Reading an antibody interface on a fatty acid kinase subunit A-like domain

The surface this antibody Fv covers is a patch of hydrophobic and polar strand residues, bordered by loops that present an arginine, a histidine and a tyrosine. It belongs to a fatty acid kinase subunit A-like C-terminal domain-containing protein from a marine sediment metagenome. All structures and outcomes here are computer predictions, not measurements.

Target: MTRAKSAVKSIEITRAVRSTQIKGLKIKKKQAIGLLDGDLVTAGDKTTDVLNQVLAKLNLDEAEVITIYQGADTKPAEAEKVSSTIREQHPQLQVEVVNGGQPHYHYIVSVE

Starting Fv: VH: DVQLQESGPSLVKPSQTLSLTCSVTGDSITLGFLSWIRKFPGNRLEYMGYVLGSGFPSYNPSLKSRISITRDTSKNQYYLDLNSVTTEDTATYYCANAYTGYWGQGTLVTVSA VL: DIVLTQSPATLSVTPGNSVSLSCRASQSTFIFNHWYQQKSHESPRLLIKADDERNSGIPSRFSGSGSGTDFTLSINSVETEDFGMYFCQQDYMMKTTFGGGTKLEIK

Predicted structure:
Amino acid sequence: MTRAKSAVKSIEITRAVRSTQIKGLKIKKKQAIGLLDGDLVTAGDKTTDVLNQVLAKLNLDEAEVITIYQGADTKPAEAEKVSSTIREQHPQLQVEVVNGGQPHYHYIVSVE
Amino acid sequence: DVQLQESGPSLVKPSQTLSLTCSVTGDSITLGFLSWIRKFPGNRLEYMGYVLGSGFPSYNPSLKSRISITRDTSKNQYYLDLNSVTTEDTATYYCANAYTGYWGQGTLVTVSA
Amino acid sequence: DIVLTQSPATLSVTPGNSVSLSCRASQSTFIFNHWYQQKSHESPRLLIKADDERNSGIPSRFSGSGSGTDFTLSINSVETEDFGMYFCQQDYMMKTTFGGGTKLEIK
Repeated sequence: MTRAKSAVKSIEITRAVRSTQIKGLKIKKKQAIGLLDGDLVTAGDKTTDVLNQVLAKLNLDEAEVITIYQGADTKPAEAEKVSSTIREQHPQLQVEVVNGGQPHYHYIVSVE
Repeated sequence: DVQLQESGPSLVKPSQTLSLTCSVTGDSITLGFLSWIRKFPGNRLEYMGYVLGSGFPSYNPSLKSRISITRDTSKNQYYLDLNSVTTEDTATYYCANAYTGYWGQGTLVTVSA
Repeated sequence: DIVLTQSPATLSVTPGNSVSLSCRASQSTFIFNHWYQQKSHESPRLLIKADDERNSGIPSRFSGSGSGTDFTLSINSVETEDFGMYFCQQDYMMKTTFGGGTKLEIK
């Protein structure tokens, strides 16, 4: 039986390099920004908290694989802690961490 | 240390599908992030989209009805398909690694009857 | 969506003189502005990243500045190898946008 493929979701976590306003939401310089499928969905002080807030908008119990692309500005220990927390909360989920090396985006995450 | 090379036809007829391949050699740690960008006559650059190593694509909204970006991780190859081309799709097409900023040499595709 | 407007479209200069190239964004963004050079028959080359940081190997005669909506690429004492196209680029909400380009040519 061929399973119907679910839509892949994309999460991007970065920090604002200048203060601005997006769709009425004020963004302060250095604030962590969370995008879901290209849309701004949350902002906060810590990149990891923002990532968790974006993940909370998804039904991870229906997901099979989460791939975390760690950016150049992200410490490996932080990325490992993020992945460990996801594995504990969703033990059925295959969690992959990749050294993406991308500048400015602390995390790029695909959920499928 | 990553090399990108575009390949595909140099001439495509209107209403056909333009299909290009980007071959990646070198350090495979950067496999996940590949973008397609084109340069029109008159030197305007247009971002077309990217694909992650997981297979997740993201497209320029102006192209989303016609474009597909895919990959084959076993071959280290990435693919661009652009449907229903017109002469306005004549451009030099580049693949680029979003992680490192490396670009391929580009391939000129002419759309002509 | 954002629009990046570059001016002038064409800039003619005698080698040895200095120039400034303008990039104006239609709105302020939280993402860095970048500058690329593209010479005839070559791939784009990243010159300035993160608004004002020269990429590795880029001569000191190139510099970037600006903030908000207005960004400038400066080339002090233009050399013959500098002629070609110059593009600004920004990501906005994961949508990559290029400016229309400025052609730098010999006067």

Numbering is sequential along each chain, not by an antibody scheme. Binder residues are marked heavy-chain or light-chain; unmarked residues are the target's. Each trial modifies the best design so far, called the reference. Substitutions come in groups, so explanations are inferences.

1. Problem: What follows from heavy-chain S54K with light-chain I31M/D91E? Solution: The set is predicted to stabilize the complex and becomes the reference. In CDR-H2, serine's hydrogen bonds to Tyr69 and Ser110 give way to a lysine salt bridge with Glu96. The longer light-chain Glu91 hydrogen-bonds to Tyr105, which aspartate only grazed, while light-chain Met31 keeps the backbone bond to Arg18. Longer polar side chains may suit these partners, though the pose also shifts.

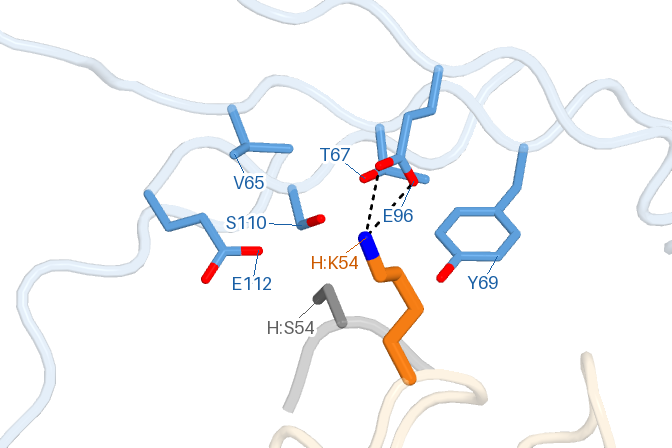
Heavy-chain S54K, with the old side chain gray, the new one orange, and target residues including Tyr69, Glu96 and Ser110 blue. Only one of the repeated predictions is pictured each time, with dashes for its possible hydrogen bonds; some don't hold up in repeat predictions, and the text doesn't count them.

2. Problem: How does heavy-chain P57G with light-chain S28Y/A50T/D51S fare? Solution: It is a predicted loss, and the reference stands. Light-chain Tyr28 gives up serine's hydrogen bond to Thr20, and light-chain Ser51 reduces the Arg18 salt bridge to a hydrogen bond. Light-chain Thr50 now rests on Val17, apparently too little compensation for the polar losses. Heavy-chain position 57 has no steady contact either way.

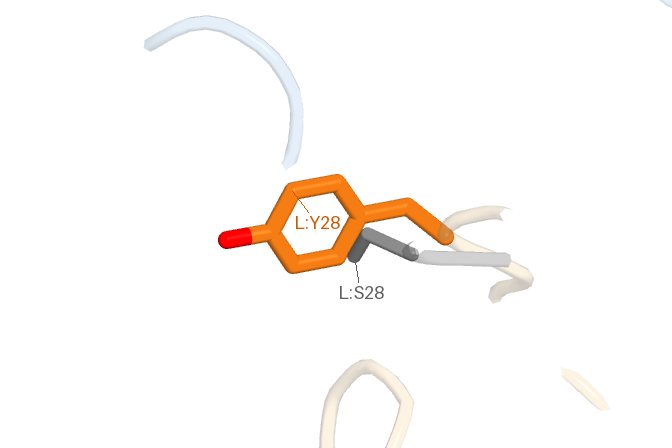
Light-chain S28Y, with the old binder laid onto the new pose and no target residue near enough to draw.

3. Problem: What does light-chain F30M/M93I/K95R do? Solution: The design is less likely to bind, by the model. Light-chain Met30 reaches more of the hydrophobic patch around Ile22 than phenylalanine did, but the pose moves. Light-chain Ile93 trades Glu12, Tyr105 and Ile108 for Leu35 and Gly38, and light-chain Arg95 finds no steady partner. Light-chain Phe32 also leaves Tyr105, so the rearrangement may cost more than it brings.

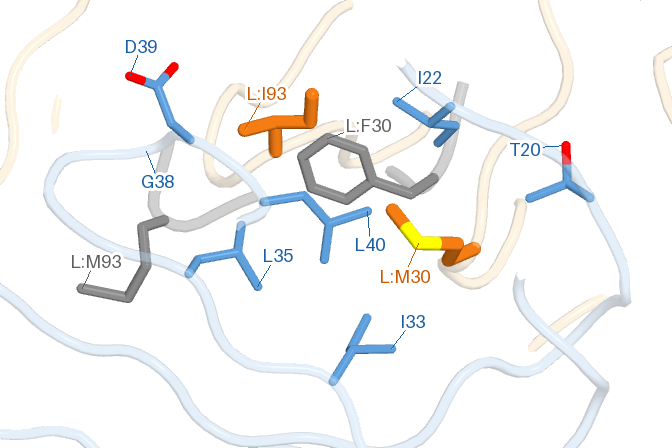
Light-chain F30M/M93I beside target residues including Ile22, Ile33, Leu35 and Leu40.

4. Problem: What happens with heavy-chain L31F/Y99L and light-chain M31W/D51T? Solution: A large loss is predicted. Neutral light-chain Thr51 cannot form the Arg18 salt bridge and also leaves Val17. Heavy-chain Phe31 and Leu99 merely brush surfaces their predecessors lay against, at Tyr69 and Pro103 respectively. Light-chain Trp31 preserves the backbone bond to Arg18, but both chains seem to loosen.

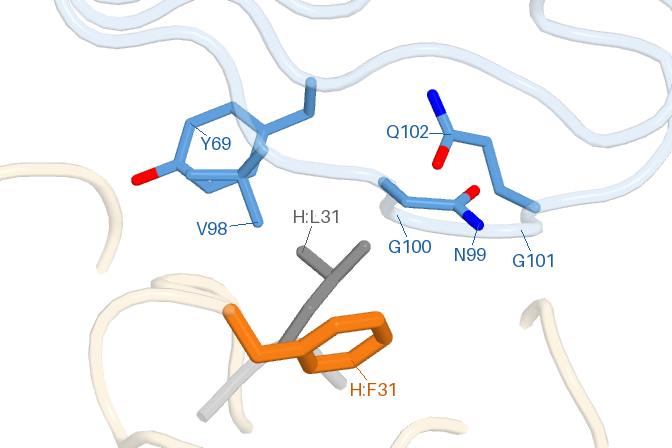
Heavy-chain L31F near the target's Tyr69, Val98 and Gly100.

5. Problem: How does the complex respond to heavy-chain L52V/F56D/Y99D? Solution: These substitutions are predicted to destabilize it. In a shifted pose, heavy-chain Val52 touches Ile108 instead of Tyr69, and heavy-chain Asp56 adds a hydrogen bond to the Val8 backbone. Heavy-chain Asp99 loses tyrosine's contact with Pro103. Reduced nonpolar packing may outweigh the new bond.

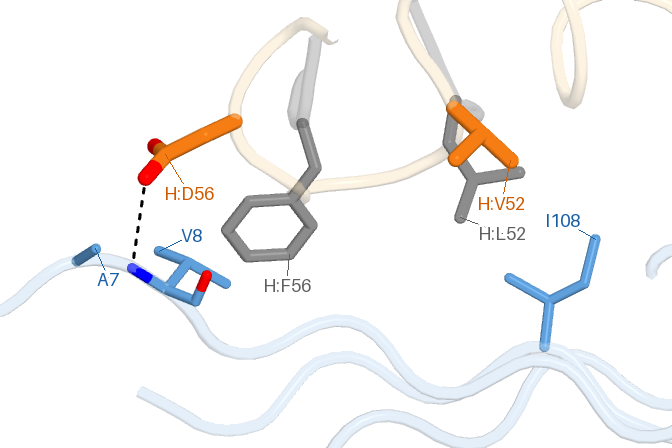
Heavy-chain F56D/L52V near the target's Ala7, Val8 and Ile108, with the old binder laid onto the new pose.

6. Problem: What is the effect of heavy-chain F56G with light-chain F30E/D51V/Y92L? Solution: It is predicted to be severely damaging. Light-chain Glu30 brings charge to a hydrophobic patch, keeping Ile22 but losing Leu35 and Leu40. Light-chain Val51 abandons both Arg18 and Val17. These two mismatches are plausible causes. Heavy-chain Gly56 only skims Val8, while light-chain Leu92 still meets Leu35.

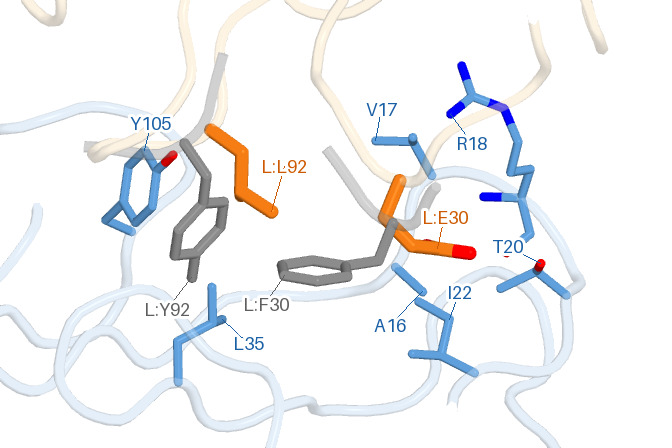
Light-chain F30E/Y92L with target residues including Thr20, Ile22 and Leu35.

7. Problem: Where does heavy-chain Y99H with light-chain T29D/F32N lead? Solution: It leads to a predicted loss. Heavy-chain His99 still lies against Pro103, and light-chain Asp29 retains the backbone bond to Arg18. The clearest change is at light-chain position 32 in CDR-L1: phenylalanine spanned Thr14, Val17, His104 and Tyr105, whereas the small, polar asparagine reaches only His104.

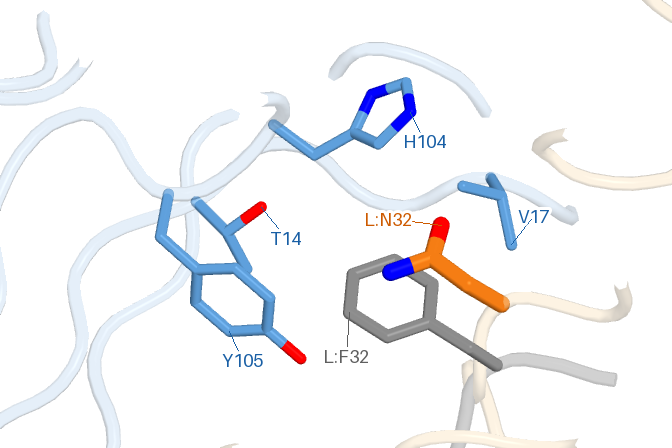
Light-chain F32N among the target's Thr14, Val17, His104 and Tyr105.

8. Problem: How does heavy-chain F56G/S58G with light-chain F30W/M93I compare? Solution: The combination is predicted to be advantageous and becomes the reference. Light-chain Trp30 covers the same Ile22, Leu35 and Leu40, perhaps more fully with its larger ring. Light-chain Ile93 this time retains Glu12, Tyr105 and Ile108, and light-chain Tyr92 gains a hydrogen bond to Glu12. Neither heavy-chain glycine makes steady contact, so the old phenylalanine packing on Val8 appears dispensable.

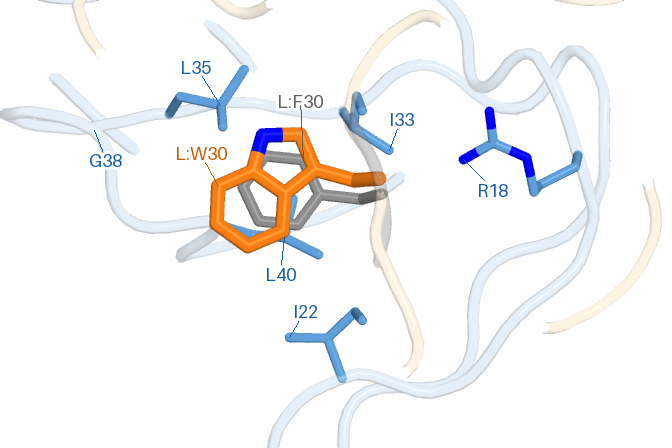
Light-chain F30W beside target residues including Ile22, Ile33, Leu35 and Leu40.

9. Problem: What comes of heavy-chain L31I/G53R/P57R? Solution: Binding is less likely, by the model. In CDR-H1, leucine touched Tyr69, Gly100, Gln102 and Ile108; isoleucine, branched closer to the backbone, keeps only Gln102. Neither arginine finds a salt bridge, and light-chain Tyr92 loses its bond to Glu12. The design seems to add charge without a return.

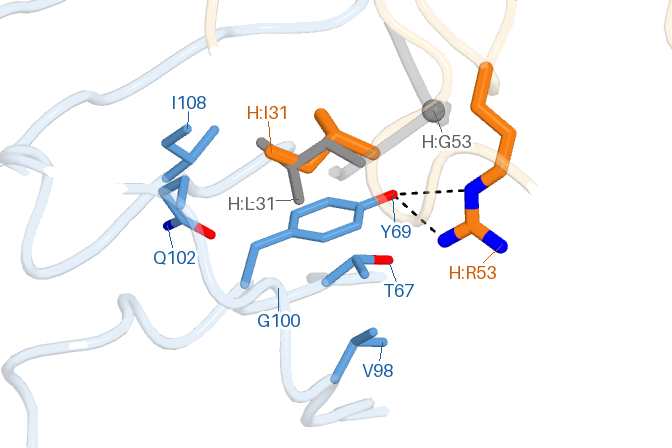
Heavy-chain L31I/G53R near target residues including Tyr69, Val98 and Gln102.

10. Problem: What does the model make of light-chain S28G/N33D/K49N/I93R? Solution: The set is predicted to be damaging. Light-chain Arg93 forms a salt bridge with Glu12 but leaves Tyr105 and Ile108, while light-chain Tyr92 loses Glu12. Light-chain Asn49 hydrogen-bonds to His104 as light-chain Glu53 stops doing so. The new polar contacts thus appear only to replace existing ones. Light-chain positions 28 and 33 make little contact before or after.

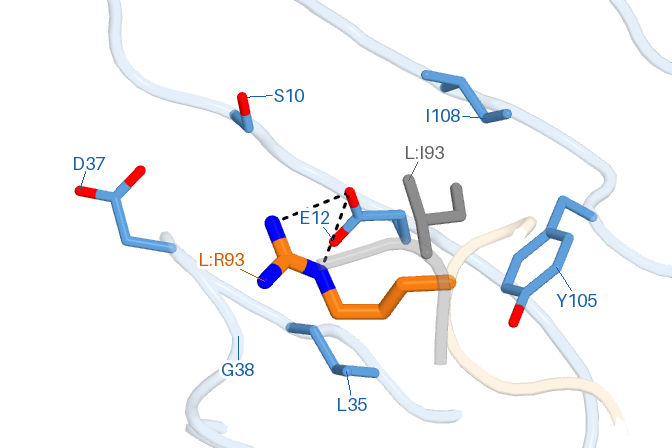
Light-chain I93R with target residues including Glu12, Gly38, Tyr105 and Ile108.

11. Problem: What results from heavy-chain G53W with light-chain F32I/A50F/D51Y? Solution: The complex is predicted to be strongly destabilized. Light-chain Tyr51 lies against Val17 and Arg18 but cannot pair with the arginine's charge, and light-chain Ile32 loses Val17. Heavy-chain Trp53 and light-chain Phe50 reach no new partners. Bulk appears a poor replacement for the salt bridge.

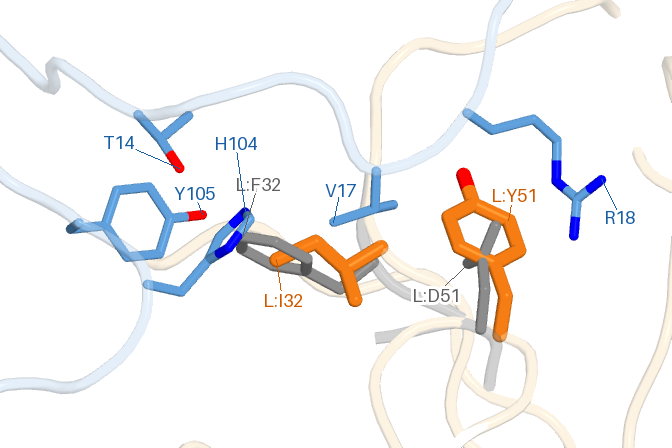
Light-chain F32I/D51Y near target residues including Val17, Arg18, His104 and Tyr105.

12. Problem: How does light-chain K49R/A50P/D51E perform? Solution: The predicted loss is large. Light-chain Glu51 keeps the negative charge and the Val17 contact, yet misses Arg18. Light-chain Arg49 leaves His104, while light-chain Pro50 stays on it and may constrain CDR-L2. As the pose shifts, heavy-chain Lys54 also loses its contact with Thr67 and its backbone bond to Tyr69.

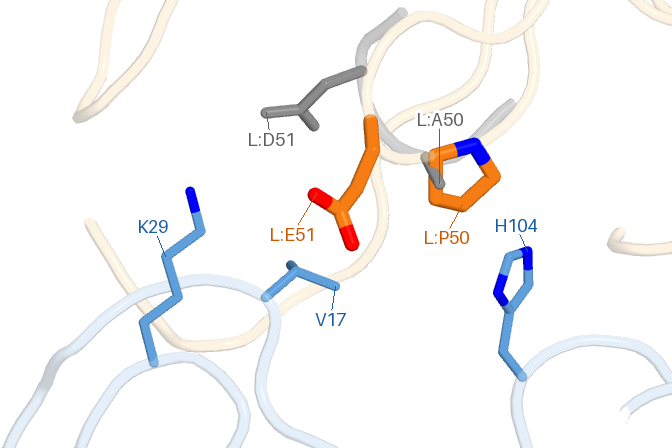
Light-chain D51E/A50P near the target's Val17, Lys29 and His104, with the old binder laid onto the new pose.

13. Problem: What about heavy-chain L31I with light-chain S28M/D51E? Solution: The design is much less likely to bind, by the model. Light-chain Met28 gains packing and a backbone bond at Thr20, and here light-chain Glu51 does bridge to Arg18, though it leaves Val17. However, heavy-chain Ile31 loses all steady contact, and light-chain Asp52 and Glu53 release Lys29 and His104. Keeping the salt bridge is apparently not enough when the surrounding fit changes.

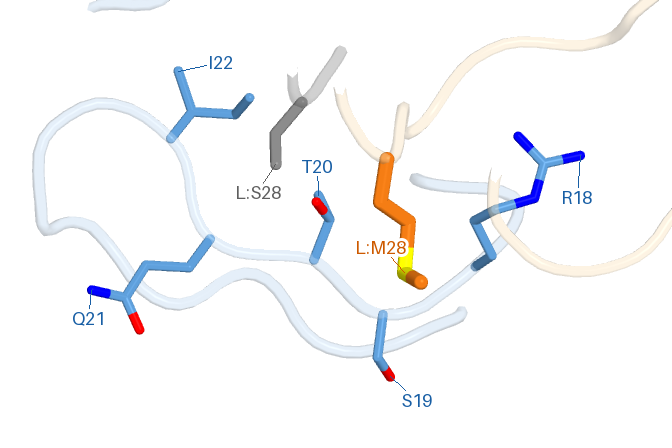
Light-chain S28M beside the target's Arg18, Ser19, Thr20, Gln21 and Ile22.

14. Problem: What is expected of light-chain S28I/W30Y/F32L/Y92I? Solution: These substitutions are predicted to destabilize the complex. Light-chain Ile28 engages Thr20, and light-chain Tyr30 adds Ala16 and Ile33. Against that, light-chain Leu32 loses Val17 and Tyr105, while light-chain Ile92 keeps only Leu35 and has no hydroxyl for Glu12. Losing these two aromatic rings may outweigh the gains.

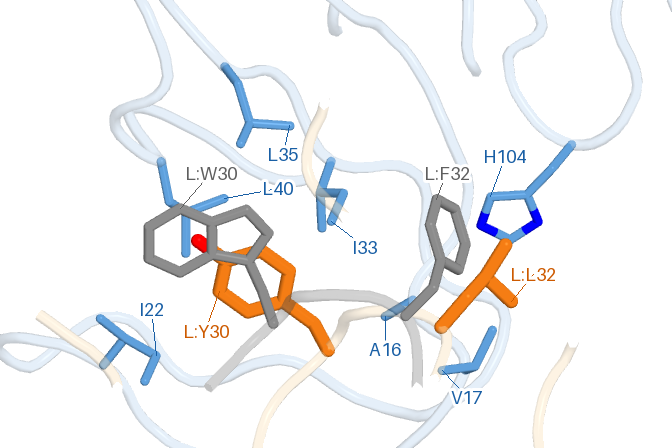
Light-chain W30Y/F32L with target residues including Val17, Ile22, Leu35 and His104.

15. Problem: How does heavy-chain L31F/G58S/Y99D turn out? Solution: It is a predicted gain and becomes the reference. Restored heavy-chain Ser58 hydrogen-bonds to Ser10. Heavy-chain Phe31 only brushes the target, and heavy-chain Asp99 keeps Gln102 and Pro103 but loses Tyr105. The benefit may lie in the shifted pose, where heavy-chain Thr30 bonds to Tyr69, heavy-chain Tyr50 bonds to Glu12, and heavy-chain Phe33 regains Ile108. L31F and Y99D each appeared in an earlier losing set, so context seems to matter.

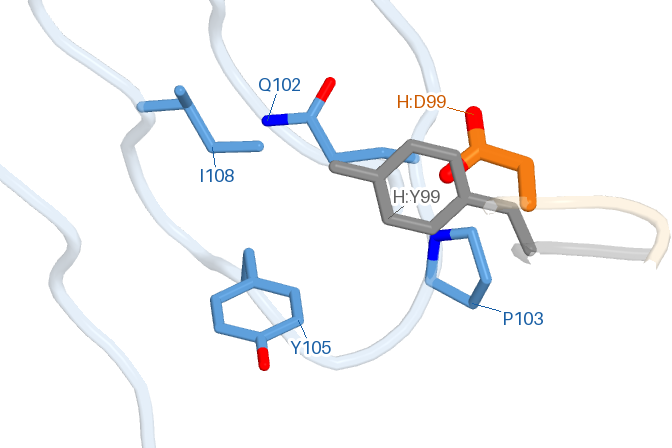
Heavy-chain Y99D near the target's Gln102, Pro103, Tyr105 and Ile108.

16. Problem: What follows from heavy-chain T30S/G53A with light-chain W30F? Solution: The set is predicted to be highly damaging. Heavy-chain Ser30 loses the backbone bond to Tyr69, although heavy-chain Ala53 keeps its own. Heavy-chain Tyr50 and Leu52 both leave Ile108. Light-chain Phe30 still covers the hydrophobic patch, trading Thr14 for Ile22 and Leu40. A loosened heavy chain may contribute, but the contacts do not fully explain so large a loss.

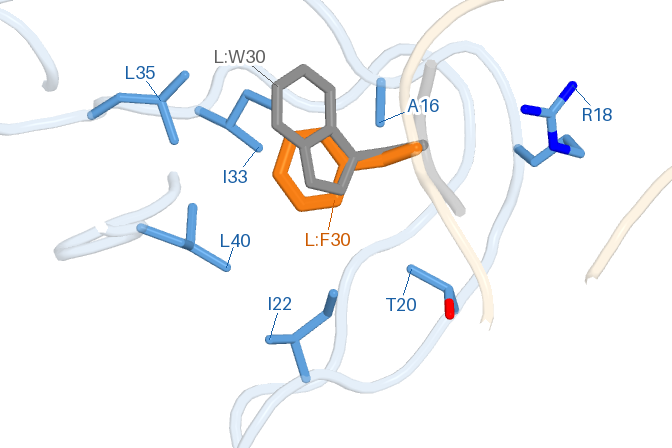
Light-chain W30F beside target residues including Ala16, Thr20, Ile22, Ile33 and Leu35.

The best design is that of trial 15, with a confidently modelled interface and far better predicted binding than the start. It carries heavy-chain L31F/S54K/F56G/Y99D and light-chain F30W/I31M/D91E/M93I.

Final Fv: VH: DVQLQESGPSLVKPSQTLSLTCSVTGDSITFGFLSWIRKFPGNRLEYMGYVLGKGGPSYNPSLKSRISITRDTSKNQYYLDLNSVTTEDTATYYCANADTGYWGQGTLVTVSA VL: DIVLTQSPATLSVTPGNSVSLSCRASQSTWMFNHWYQQKSHESPRLLIKADDERNSGIPSRFSGSGSGTDFTLSINSVETEDFGMYFCQQEYIMKTTFGGGTKLEIK

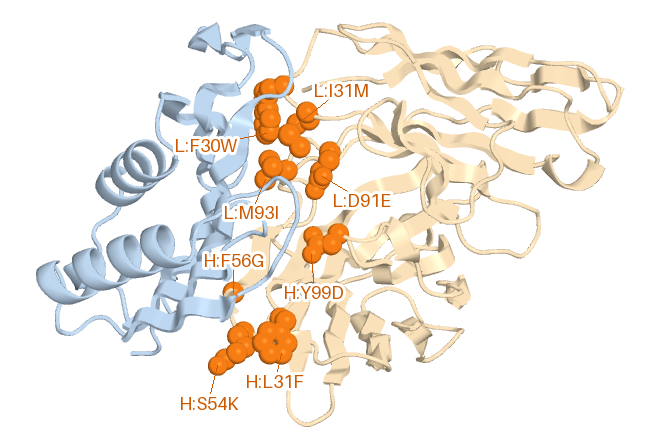
The final complex, with the target pale blue, the binder pale orange, and side chains that differ from the start shown as orange spheres.

On the light chain, the predictions favor a large aromatic, tryptophan in the best design, at position 30 against the patch around Ile33 and Leu35. They favor phenylalanine at 32 over Val17 and His104, and aspartate at 51 paired with Arg18, which CDR-L1 also holds through backbone bonds. A nonpolar residue at light-chain 93 suits the surface by Tyr105.

On the heavy chain, they favor Thr30, Gly53 and Lys54 making backbone bonds to Tyr69, with Phe33, Tyr50 and Leu52 gathered on Ile108. Hydroxyls at heavy-chain 50 and 58 serve the target's Glu12 and Ser10.

The predictions argue against charge at light-chain 30, smaller nonaromatic residues at light-chain 32, side chains at heavy-chain 53, and replacing light-chain Asp51, even with glutamate. Since no substitution is tested alone, these are patterns across combinations. Above all, the model favors new contacts that leave both chains seated on the target.